Mutating a minibinder against a nuclear transport factor 2 family protein

The target is a nuclear transport factor 2 family protein.

Target sequence: MTDIANPTDWSDYDFLEFEGFVSKVENEGFTYAAEEYSPKFESPELQAIANDFGKLRAFYLEHEPKIDAWYQQVGPERACDLHNAHVDEERQRREDACLFGIRCTDGQVITCGSEQYRDQLSADLLAREGNGWRVPEALLRRDTPGGQWTDERPARPAA

Starting binder sequence: MTFPEKLIELRKTAIKLIERLIANAKSGRRSPEETIAFGEFIIKALAKALKQIIKDHEEELRRNG

A model of the two together, with the target as the first chain:
Amino acid sequence: MTDIANPTDWSDYDFLEFEGFVSKVENEGFTYAAEEYSPKFESPELQAIANDFGKLRAFYLEHEPKIDAWYQQVGPERACDLHNAHVDEERQRREDACLFGIRCTDGQVITCGSEQYRDQLSADLLAREGNGWRVPEALLRRDTPGGQWTDERPARPAA
Amino acid sequence: MTFPEKLIELRKTAIKLIERLIANAKSGRRSPEETIAFGEFIIKALAKALKQIIKDHEEELRRNG
């Protein structure tokens, strides 16, 4: 059972999304966070609030104190694990749309938003090989979002 | 758990979280911005935990004399 001690009647996903937003506000201020890092809620009702700057501000002011209480209840290690897992899930949803990727020797695929970024990231990872960095194996491409990857070429240049 | 023991456990937790931050950075699956954001999150979570440990200790001292 994954009880995150959610203090709201929102879904766990929406609570963690709001938590991430509160953290961004604390770092950058409300205006920047709302414009550049607006929450992406699952609930249509909450998302309608998030899409309106004034409503989001009122919502933030009402509910942000619950985040402090939540940190105290779950402790820093658990809060960070949950935040990290939520970021992974959110990233996975966006990555499904990407057409370029890197398969690494551990079997993981790093998705990339452009061919240029994919090629640069692969070169950077190869340059750092040996200190626990992921090691690129193959450069990947697919024709459709969510489609099957095909190997475009090996990540390492031919010897 | 005593106050010194709570501090020792927080230190151990801090080390674990820094190790996770480094692993995320080395994975290639996080942008620099995402890595920085997680580091900032860790700092805030640890600061809030420390603040609570201190608050609880001050309350304990008041109750005990």
């Amino acid at each position: 059972m994954t009880d995150i001690a959610n203090p709201t009647d929102w879904s766990d996903y929406d609570f963690l999304e709001f938590e991430g937003f509160v953290s961004k506000v604390e770092n950058e201020g409300f205006t920047y966070a709302a414009e550049e890092y607006s929450p992406k809620f699952e609930s249509p009702e909450l998302q309608a609030i998030a899409n309106d700057f004034g409503k989001l501000r009122a919502f933030y002011l009402e509910h942000e104190p619950k985040i402090d209480a939540w940190y105290q209840q779950v402790g820093p290690e658990r809060a960070c694990d949950l935040h990290n897992a939520h970021v992974d899930e959110e990233r996975q949803r966006r990555e499904d749309a990407c057409l370029f990727g890197i398969r690494c020797t551990d079997g993981q695929v790093i998705t990339c938003g452009s061919e240029q970024y994919r090629d640069q990231l692969s070169a950077d990872l190869l340059a750092r090989e040996g200190n626990g960095w992921r090691v690129p194996e193959a450069l990947l491409r697919r024709d459709t979002p969510g489609g099957q990857w095909t190997d475009e070429r090996p990540a390492r240049p031919a010897a | 758990m005593t106050f010194p023991e709570k501090l020792i456990e927080l230190r151990k937790t801090a080390i674990k979280l820094i190790e996770r931050l480094i692993a995320n950075a080395k994975s290639g699956r996080r942008s620099p911005e995402e890595t920085i954001a997680f580091g900032e999150f860790i700092i805030k979570a640890l600061a809030k935990a420390l603040k609570q440990i201190i608050k609880d200790h001050e309350e304990e001292l008041r109750r005990n004399g």

All structures and binding effects described here come from computational prediction, and none has been measured.

1. The first step combines N24R, R29H and K48L. Binder Asn24 hydrogen-bonds to target Asn84, binder Arg29 engages target Arg91 and Glu95, and binder Lys48 lies against target Tyr71 while pairing with Glu26 and Asp68. The combination is predicted to destabilize the complex severely. No reliable binding mode emerges, but leucine cannot form Lys48's salt bridges, which may be part of the cost.

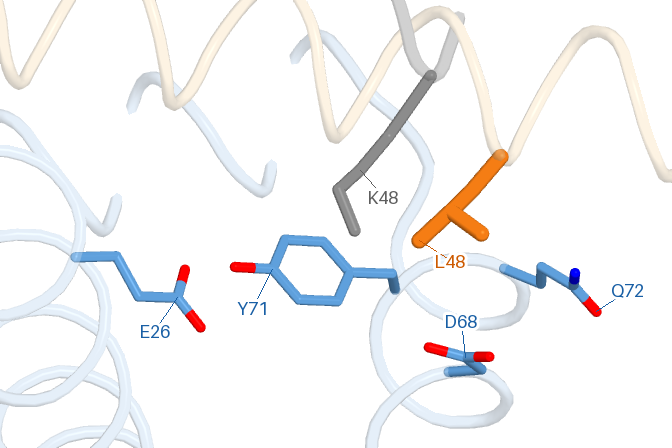
K48L is shown near target Glu26, Asp68 and Tyr71, with the old side chain gray, the new one orange and target residues blue. In every panel, a dashed line is a polar contact in that particular model; some don't hold up in repeat predictions, and the text doesn't count them.

2. Next come N24T, K26E and R30D. Binder Asn24 and Arg30 both hydrogen-bond to target Asn84, and Arg30 also meets Val87 and Asp88; binder Lys26 reaches target Asn131 and Trp133. Predicted affinity decreases, and the binder's placement becomes uncertain. Two charge reversals at once, against an acid-rich target, could be responsible, though neither is isolated.

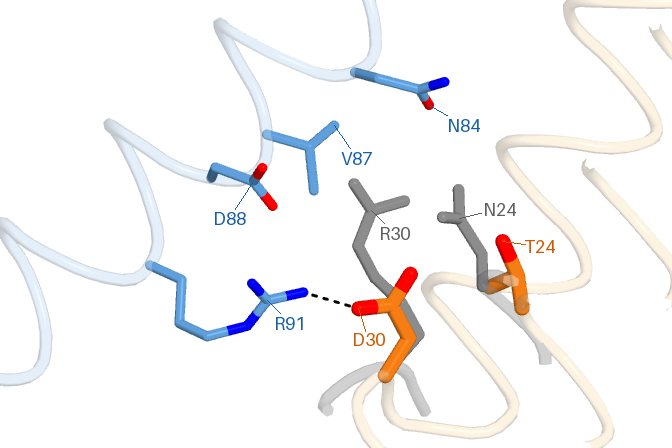
R30D and N24T are shown with target Asn84, Val87, Asp88 and Arg91.

3. L10M, K16R and R29I alter a binder leucine that grazes target Pro76, a lysine paired with target Glu77, and the arginine paired with target Glu95. The result is a large predicted loss, with no dependable model of the complex. The first two mutations are conservative, so suspicion falls on the lost charge at position 29, without proof.

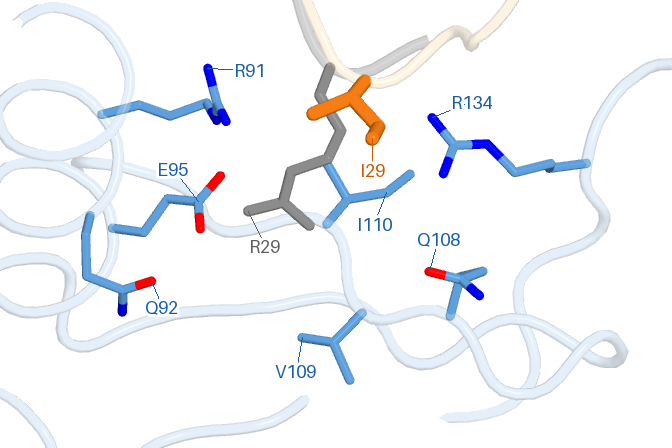
R29I is shown near target Arg91, Glu95 and Arg134.

4. This step makes R30Q, E33Q and K48Y. Binder Glu33 has no lasting partner, whereas Arg30 forms a salt bridge with target Asp88, and Lys48 with target Glu26 and Asp68. Together they are predicted to diminish binding sharply. The new contacts cannot be read with confidence, but neutralizing two basic residues that face target acids is a plausible cause.

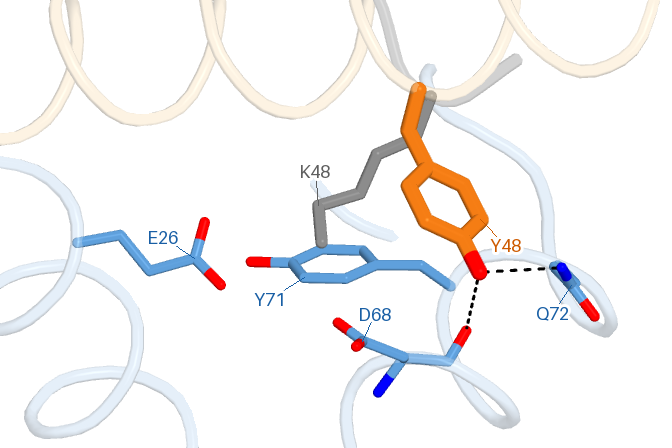
K48Y is shown with target Glu26, Asp68, Tyr71 and Gln72.

5. E40H, A45V and L46H all fall in the binder's second helix. Glu40 hydrogen-bonds to target Asn27 close to the like-charged Glu28, while Ala45 and Leu46 rest on target Pro76. Predicted affinity is essentially unchanged, so the starting design remains the running best. Val45 adds contact with target Tyr71, but His40 loses the hydrogen bond, His46 leaves the interface, and binder Lys44 loses its salt bridge to target Glu26. Gains and losses may cancel.

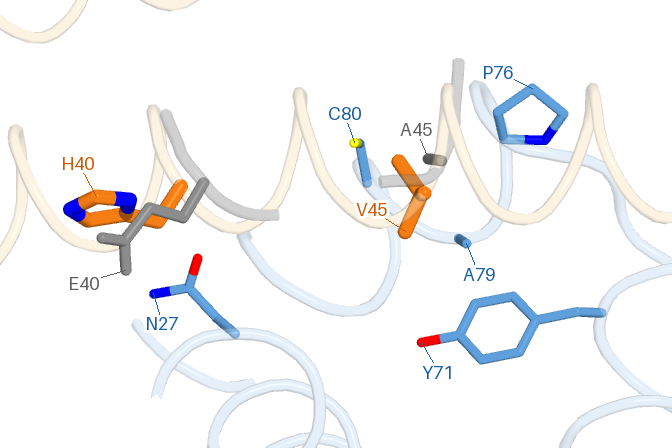
A45V and E40H are shown with target Asn27, Tyr71 and Pro76.

6. K26E, R29K and R30D change three basic residues in and beside the binder's loop. Lys26 touches target Asn131 and Trp133, Arg29 touches target Arg91 and Glu95, and Arg30 spans target Asn84, Val87 and Asp88. The set is computed to be unfavorable, and no docking arrangement is trustworthy. It shares K26E and R30D with step 2, so either reversal, or the pair, could be the cause.

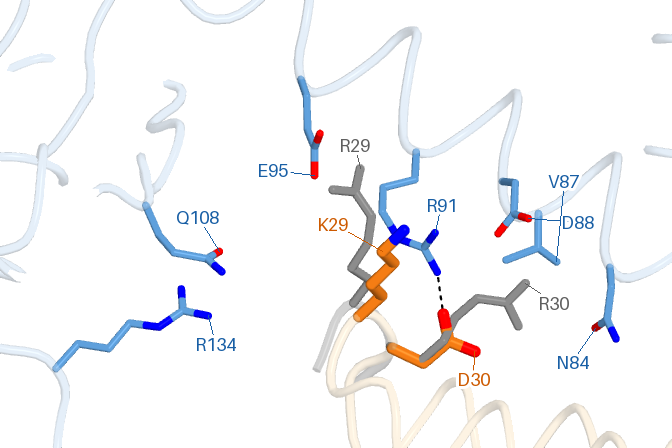
R30D and R29K are shown near target Asp88, Arg91 and Glu95.

7. L17R, F41W and A49S probe the nonpolar contacts. Binder Leu17 touches target Glu77 and Cys80, Phe41 sits among target Glu19, Tyr71, Ala79, Cys80 and His83, and Ala49 meets target Pro76. Predicted affinity decreases steeply, and the binder finds no convincing position. Tryptophan may be too bulky for the Phe41 site, and arginine may be a poor neighbor for target Cys80.

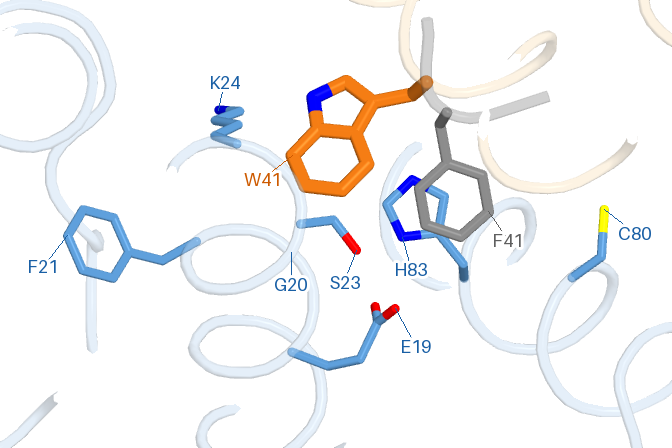
F41W is shown with target Glu19, Ser23, Cys80 and His83.

8. With R20E, R29Y and E40P, the step replaces binder residues that bond to target Asp81, Glu95 and Asn27, respectively. This is computed to be highly unfavorable. The modelled complex is too uncertain to interpret, but general chemistry suggests two problems: glutamate at position 20 would face an acid, and proline tends to break a helix.

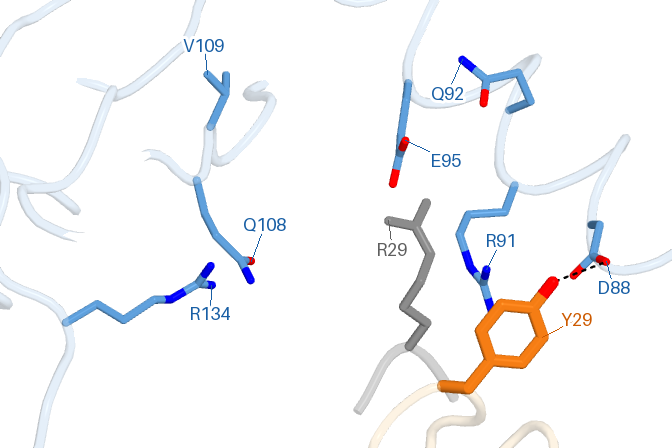
R29Y is shown near target Arg91, Glu95 and Arg134.

9. A37E, K51A and Q52F involve binder residues that do little at the interface: Ala37 and Lys51 have no persistent contact, and Gln52 only brushes target Gln72. The mutations are predicted to stabilize the complex, and all three enter the running best. Glu37 now lies against target Lys24 and Phe52 against target Gln72, while Ala51 stays clear and binder Arg29 loses its salt bridge. Added contact surface may explain the gain, but no single mutation can take the credit.

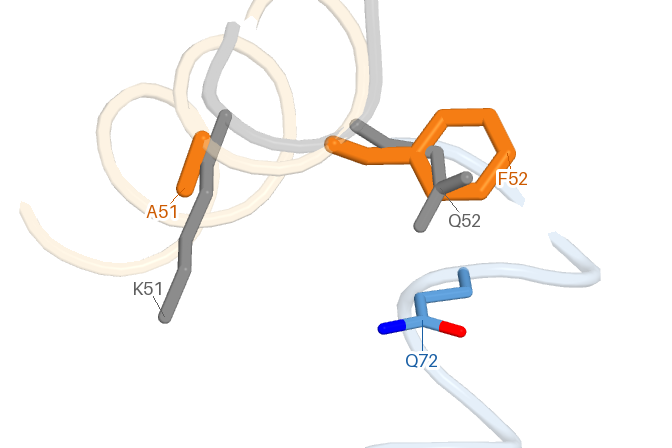
Q52F and K51A are shown with target Gln72.

10. On this new background come N24L, R30G and F41L. Binder Asn24 now only skims target Asn84, Arg30 still holds target Asn84 and Asp88, and Phe41 occupies its site between target Tyr71 and His83. A large predicted loss follows. Leu24 and Gly30 make no steady contact, and Leu41 reaches only target Cys80 and His83. The loop has probably lost an anchor, and leucine seems to underfill the aromatic site.

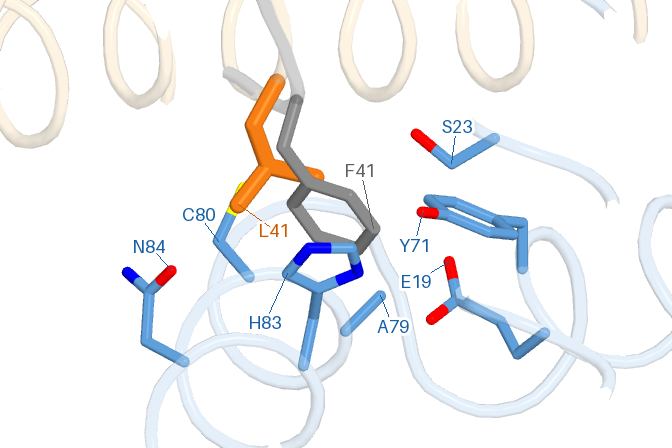
F41L is shown with target Glu19, Tyr71, Ala79, Cys80 and His83.

11. The next mutations are R20K, F38K and K44R. Binder Arg20 pairs with target Glu77 and Asp81, Phe38 covers target Cys80 and Asn84, and Lys44 touches target Ser23 and Glu26. They are predicted to diminish binding greatly. Arg44 gains bonds to target Glu26 and Tyr71, but Lys20 keeps only Asp81. Lys38 pairs with target Asp88 near Arg91, while binder Arg30 loses its hydrogen bonds to target Asn84. Positive charges may be crowding one another here.

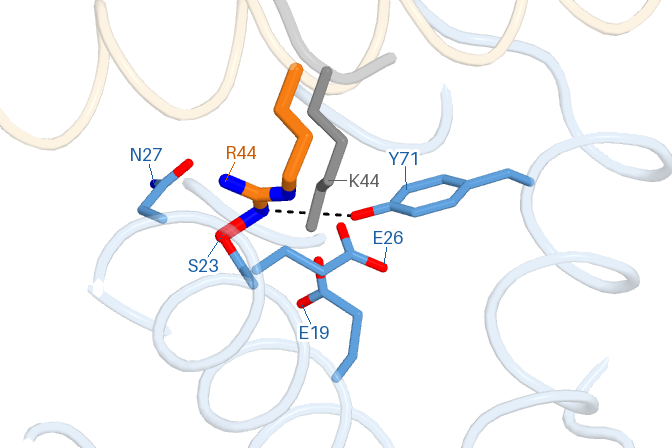
K44R is shown with target Glu19, Ser23, Glu26 and Tyr71.

12. T13Q, R30L and A49D replace binder Thr13, which touches target Glu77; Arg30, which engages target Asn84, Val87 and Asp88; and Ala49, which touches target Pro76. Predicted affinity decreases. Gln13 merely grazes Pro76, Leu30 loses hold of the target, and Asp49 puts a charge against the proline ring. Dropping the loop's polar contacts without replacing them is one likely cost.

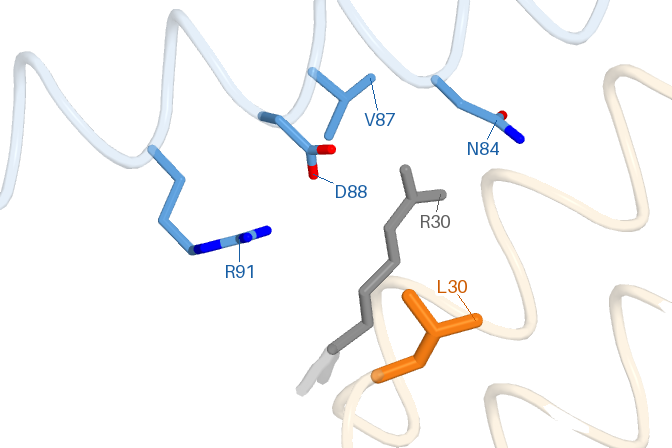
R30L is shown with target Asn84, Val87, Asp88 and Arg91.

13. E34K, F38Y and K44A act along the binder's second helix, where Glu34 pairs with target Arg91, Phe38 meets target Cys80 and Asn84, and Lys44 meets target Ser23 and Glu26. The step is predicted to destabilize the complex strongly, leaving its geometry unresolved. Lys34 would probably repel Arg91, and alanine is too short to do the work of Lys44.

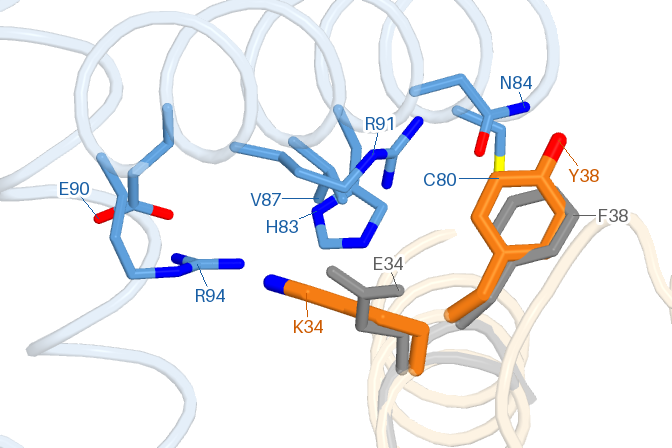
F38Y and E34K, laid onto the earlier design's pose, are shown with target Cys80, Asn84 and Arg91.

14. Here the mutations are N24R, E37Y and F41V. Binder Asn24 is in marginal contact with target Asn84, Glu37 touches target Lys24, and Phe41 nestles against target Tyr71, Ala79, Cys80 and His83. The predicted loss is large, with no credible bound arrangement. Tryptophan, leucine and now valine at position 41 have each accompanied a steep decline, suggesting a close fit for phenylalanine, although other mutations were always present.

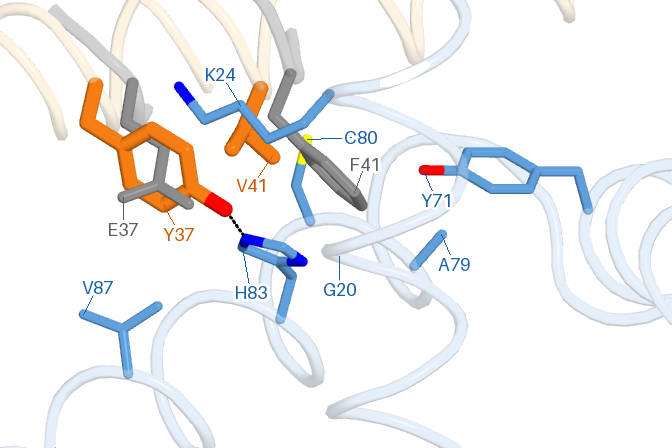
F41V and E37Y are shown with target Lys24, Tyr71, Cys80 and His83.

15. This step combines R30D, F38K and K44R. Beforehand, binder Arg30 pairs with target Asp88 close to the like-charged Arg91, Phe38 lies on target Cys80 and Asn84, and Lys44 contacts target Ser23 and Glu26. The combination is predicted to boost binding greatly, and all three join the running best. Asp30 pairs with target Arg91, despite Asp88 nearby, and Lys38 takes over Asp88. Arg44 forms salt bridges with target Glu19 and Glu26 and hydrogen bonds with Tyr60 and Tyr71.

F38K and K44R also appeared in step 11, and R30D in steps 2 and 6, so context matters. Asp30 and Lys38 probably work as a pair, each facing an opposite charge without the crowding of step 11. Keeping binder Arg20 may also contribute.

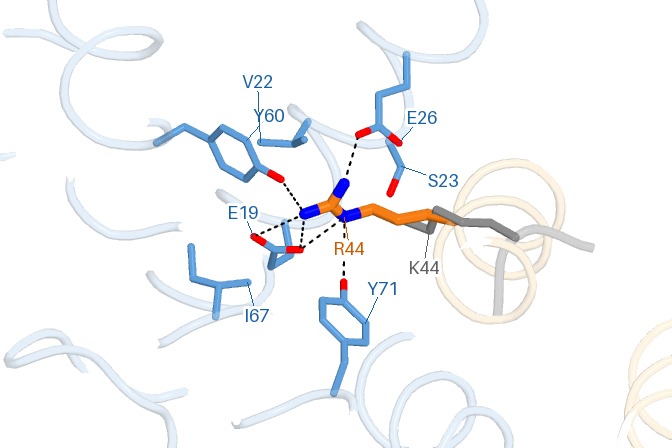
K44R is shown with target Glu19, Glu26, Tyr60 and Tyr71.

16. T13S, E34V and K38R follow. Binder Thr13 touches target Glu77, Glu34 lies along target Val87 and pairs with Arg91, and Lys38 pairs with target Asp88. The change is computed to be unfavorable. Ser13 and Arg38 gain hydrogen bonds to target Glu77 and Asn84, respectively, but Val34 forfeits the salt bridge and Arg38 brings its charge near Arg91. The poorer charge balance around that target arginine probably outweighs the new bonds.

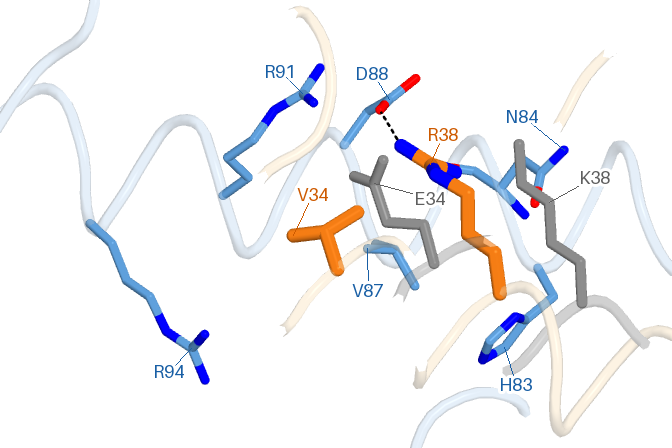
K38R and E34V are shown with target Asn84, Val87, Asp88 and Arg91.

17. A45V, F52Q and K55Q alter binder Ala45, on target Pro76; Phe52, now against target Asp68, Tyr71 and Gln72; and Lys55, which has no regular partner. Predicted binding holds about level, and the running best is kept. Val45 extends to target Tyr71 and Cys80, Gln52 trades broader contact for a hydrogen bond to Gln72, and Gln55 stays free. Phenylalanine at position 52 thus seems dispensable, at least alongside Val45.

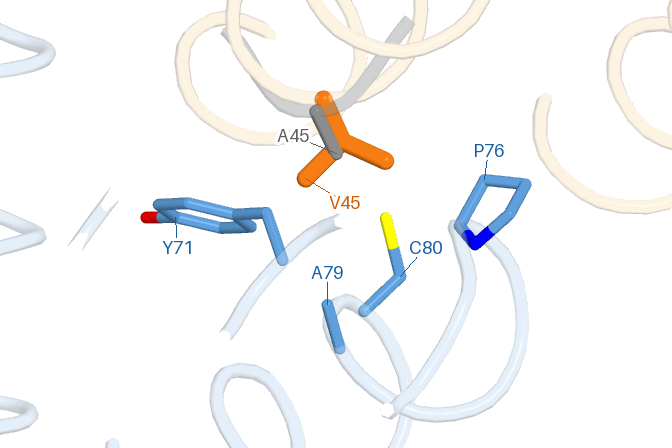
A45V is shown with target Tyr71, Pro76, Ala79 and Cys80.

18. K16L, E37D and I42L change binder Lys16, paired with target Glu77; Glu37, touching target Val87 near the acidic Glu17 and Glu90; and Ile42, touching target Cys80. The computed effect is neutral, and nothing is carried forward. Leu16 gives up the salt bridge, Asp37 bonds to target Lys24 and His83, and Leu42 keeps Cys80. Better pairing at position 37 may offset the loss at 16.

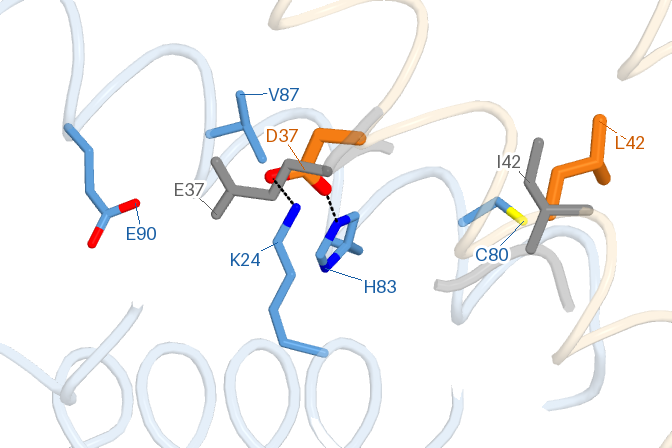
E37D and I42L are shown with target Lys24, Cys80 and His83.

19. L17F, I43A and R44Q replace binder Leu17, against target Glu77 and Cys80; Ile43, against target Asn27; and Arg44, bonded to target Glu19, Glu26, Tyr60 and Tyr71. The result is a predicted loss. Phe17 adds contact with target Asp81, but Ala43 no longer reaches the target and Gln44 only skims it. Losing the arginine's network is the likeliest explanation.

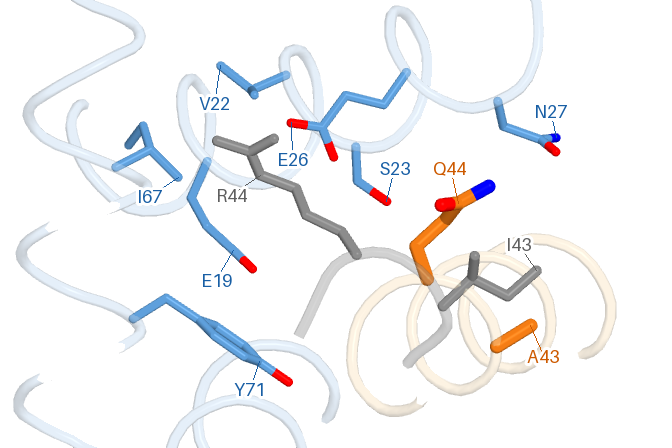
R44Q and I43A are shown with target Glu19, Glu26, Asn27 and Tyr71.

The best design overall comes from step 15. It carries R30D, A37E, F38K, K44R, K51A and Q52F, is predicted to bind far better than the starting design, and has a confidently modelled interface.

Final binder sequence: MTFPEKLIELRKTAIKLIERLIANAKSGRDSPEETIEKGEFIIRALAKALAFIIKDHEEELRRNG

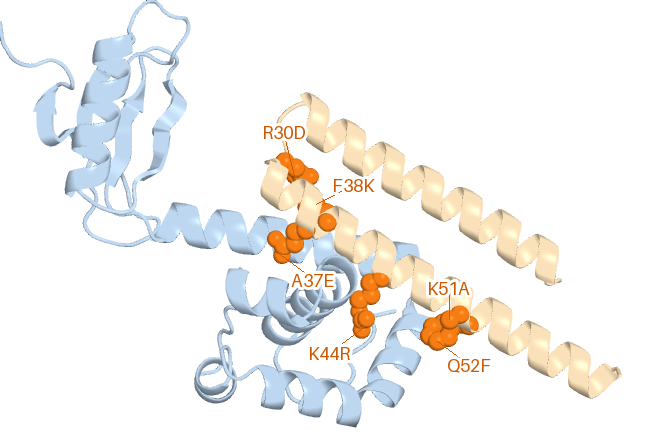
The whole final complex is shown with the target pale blue, the binder pale orange and side chains that differ from the start as orange spheres.

The predictions favor a binder with a nonpolar center surrounded by matched charges, though every step changed several residues, so individual assignments remain inferences. At the center, they favor phenylalanine at binder position 41, among target Tyr71, Ala79, Cys80 and His83. Around it, aliphatic residues at 17 and 42 cover target Cys80, and small nonpolar ones at 45 and 49 meet target Pro76.

The target's acids are best met by basic binder residues: Arg44 for Glu19 and Glu26, Lys48 for Asp68, Arg20 for Asp81, and Lys38 for Asp88. Target Arg91 instead calls for acids, supplied by binder Asp30 and Glu34, with Asp30 favored only in a design that also has Lys38. Binder positions 16, 37, 42, 45 and 52 appear to allow some variation.

The predictions argue against resizing binder Phe41, removing the positive charge at 20, 44 or 48, replacing the acid at 34, and gathering basic side chains beside target Arg91.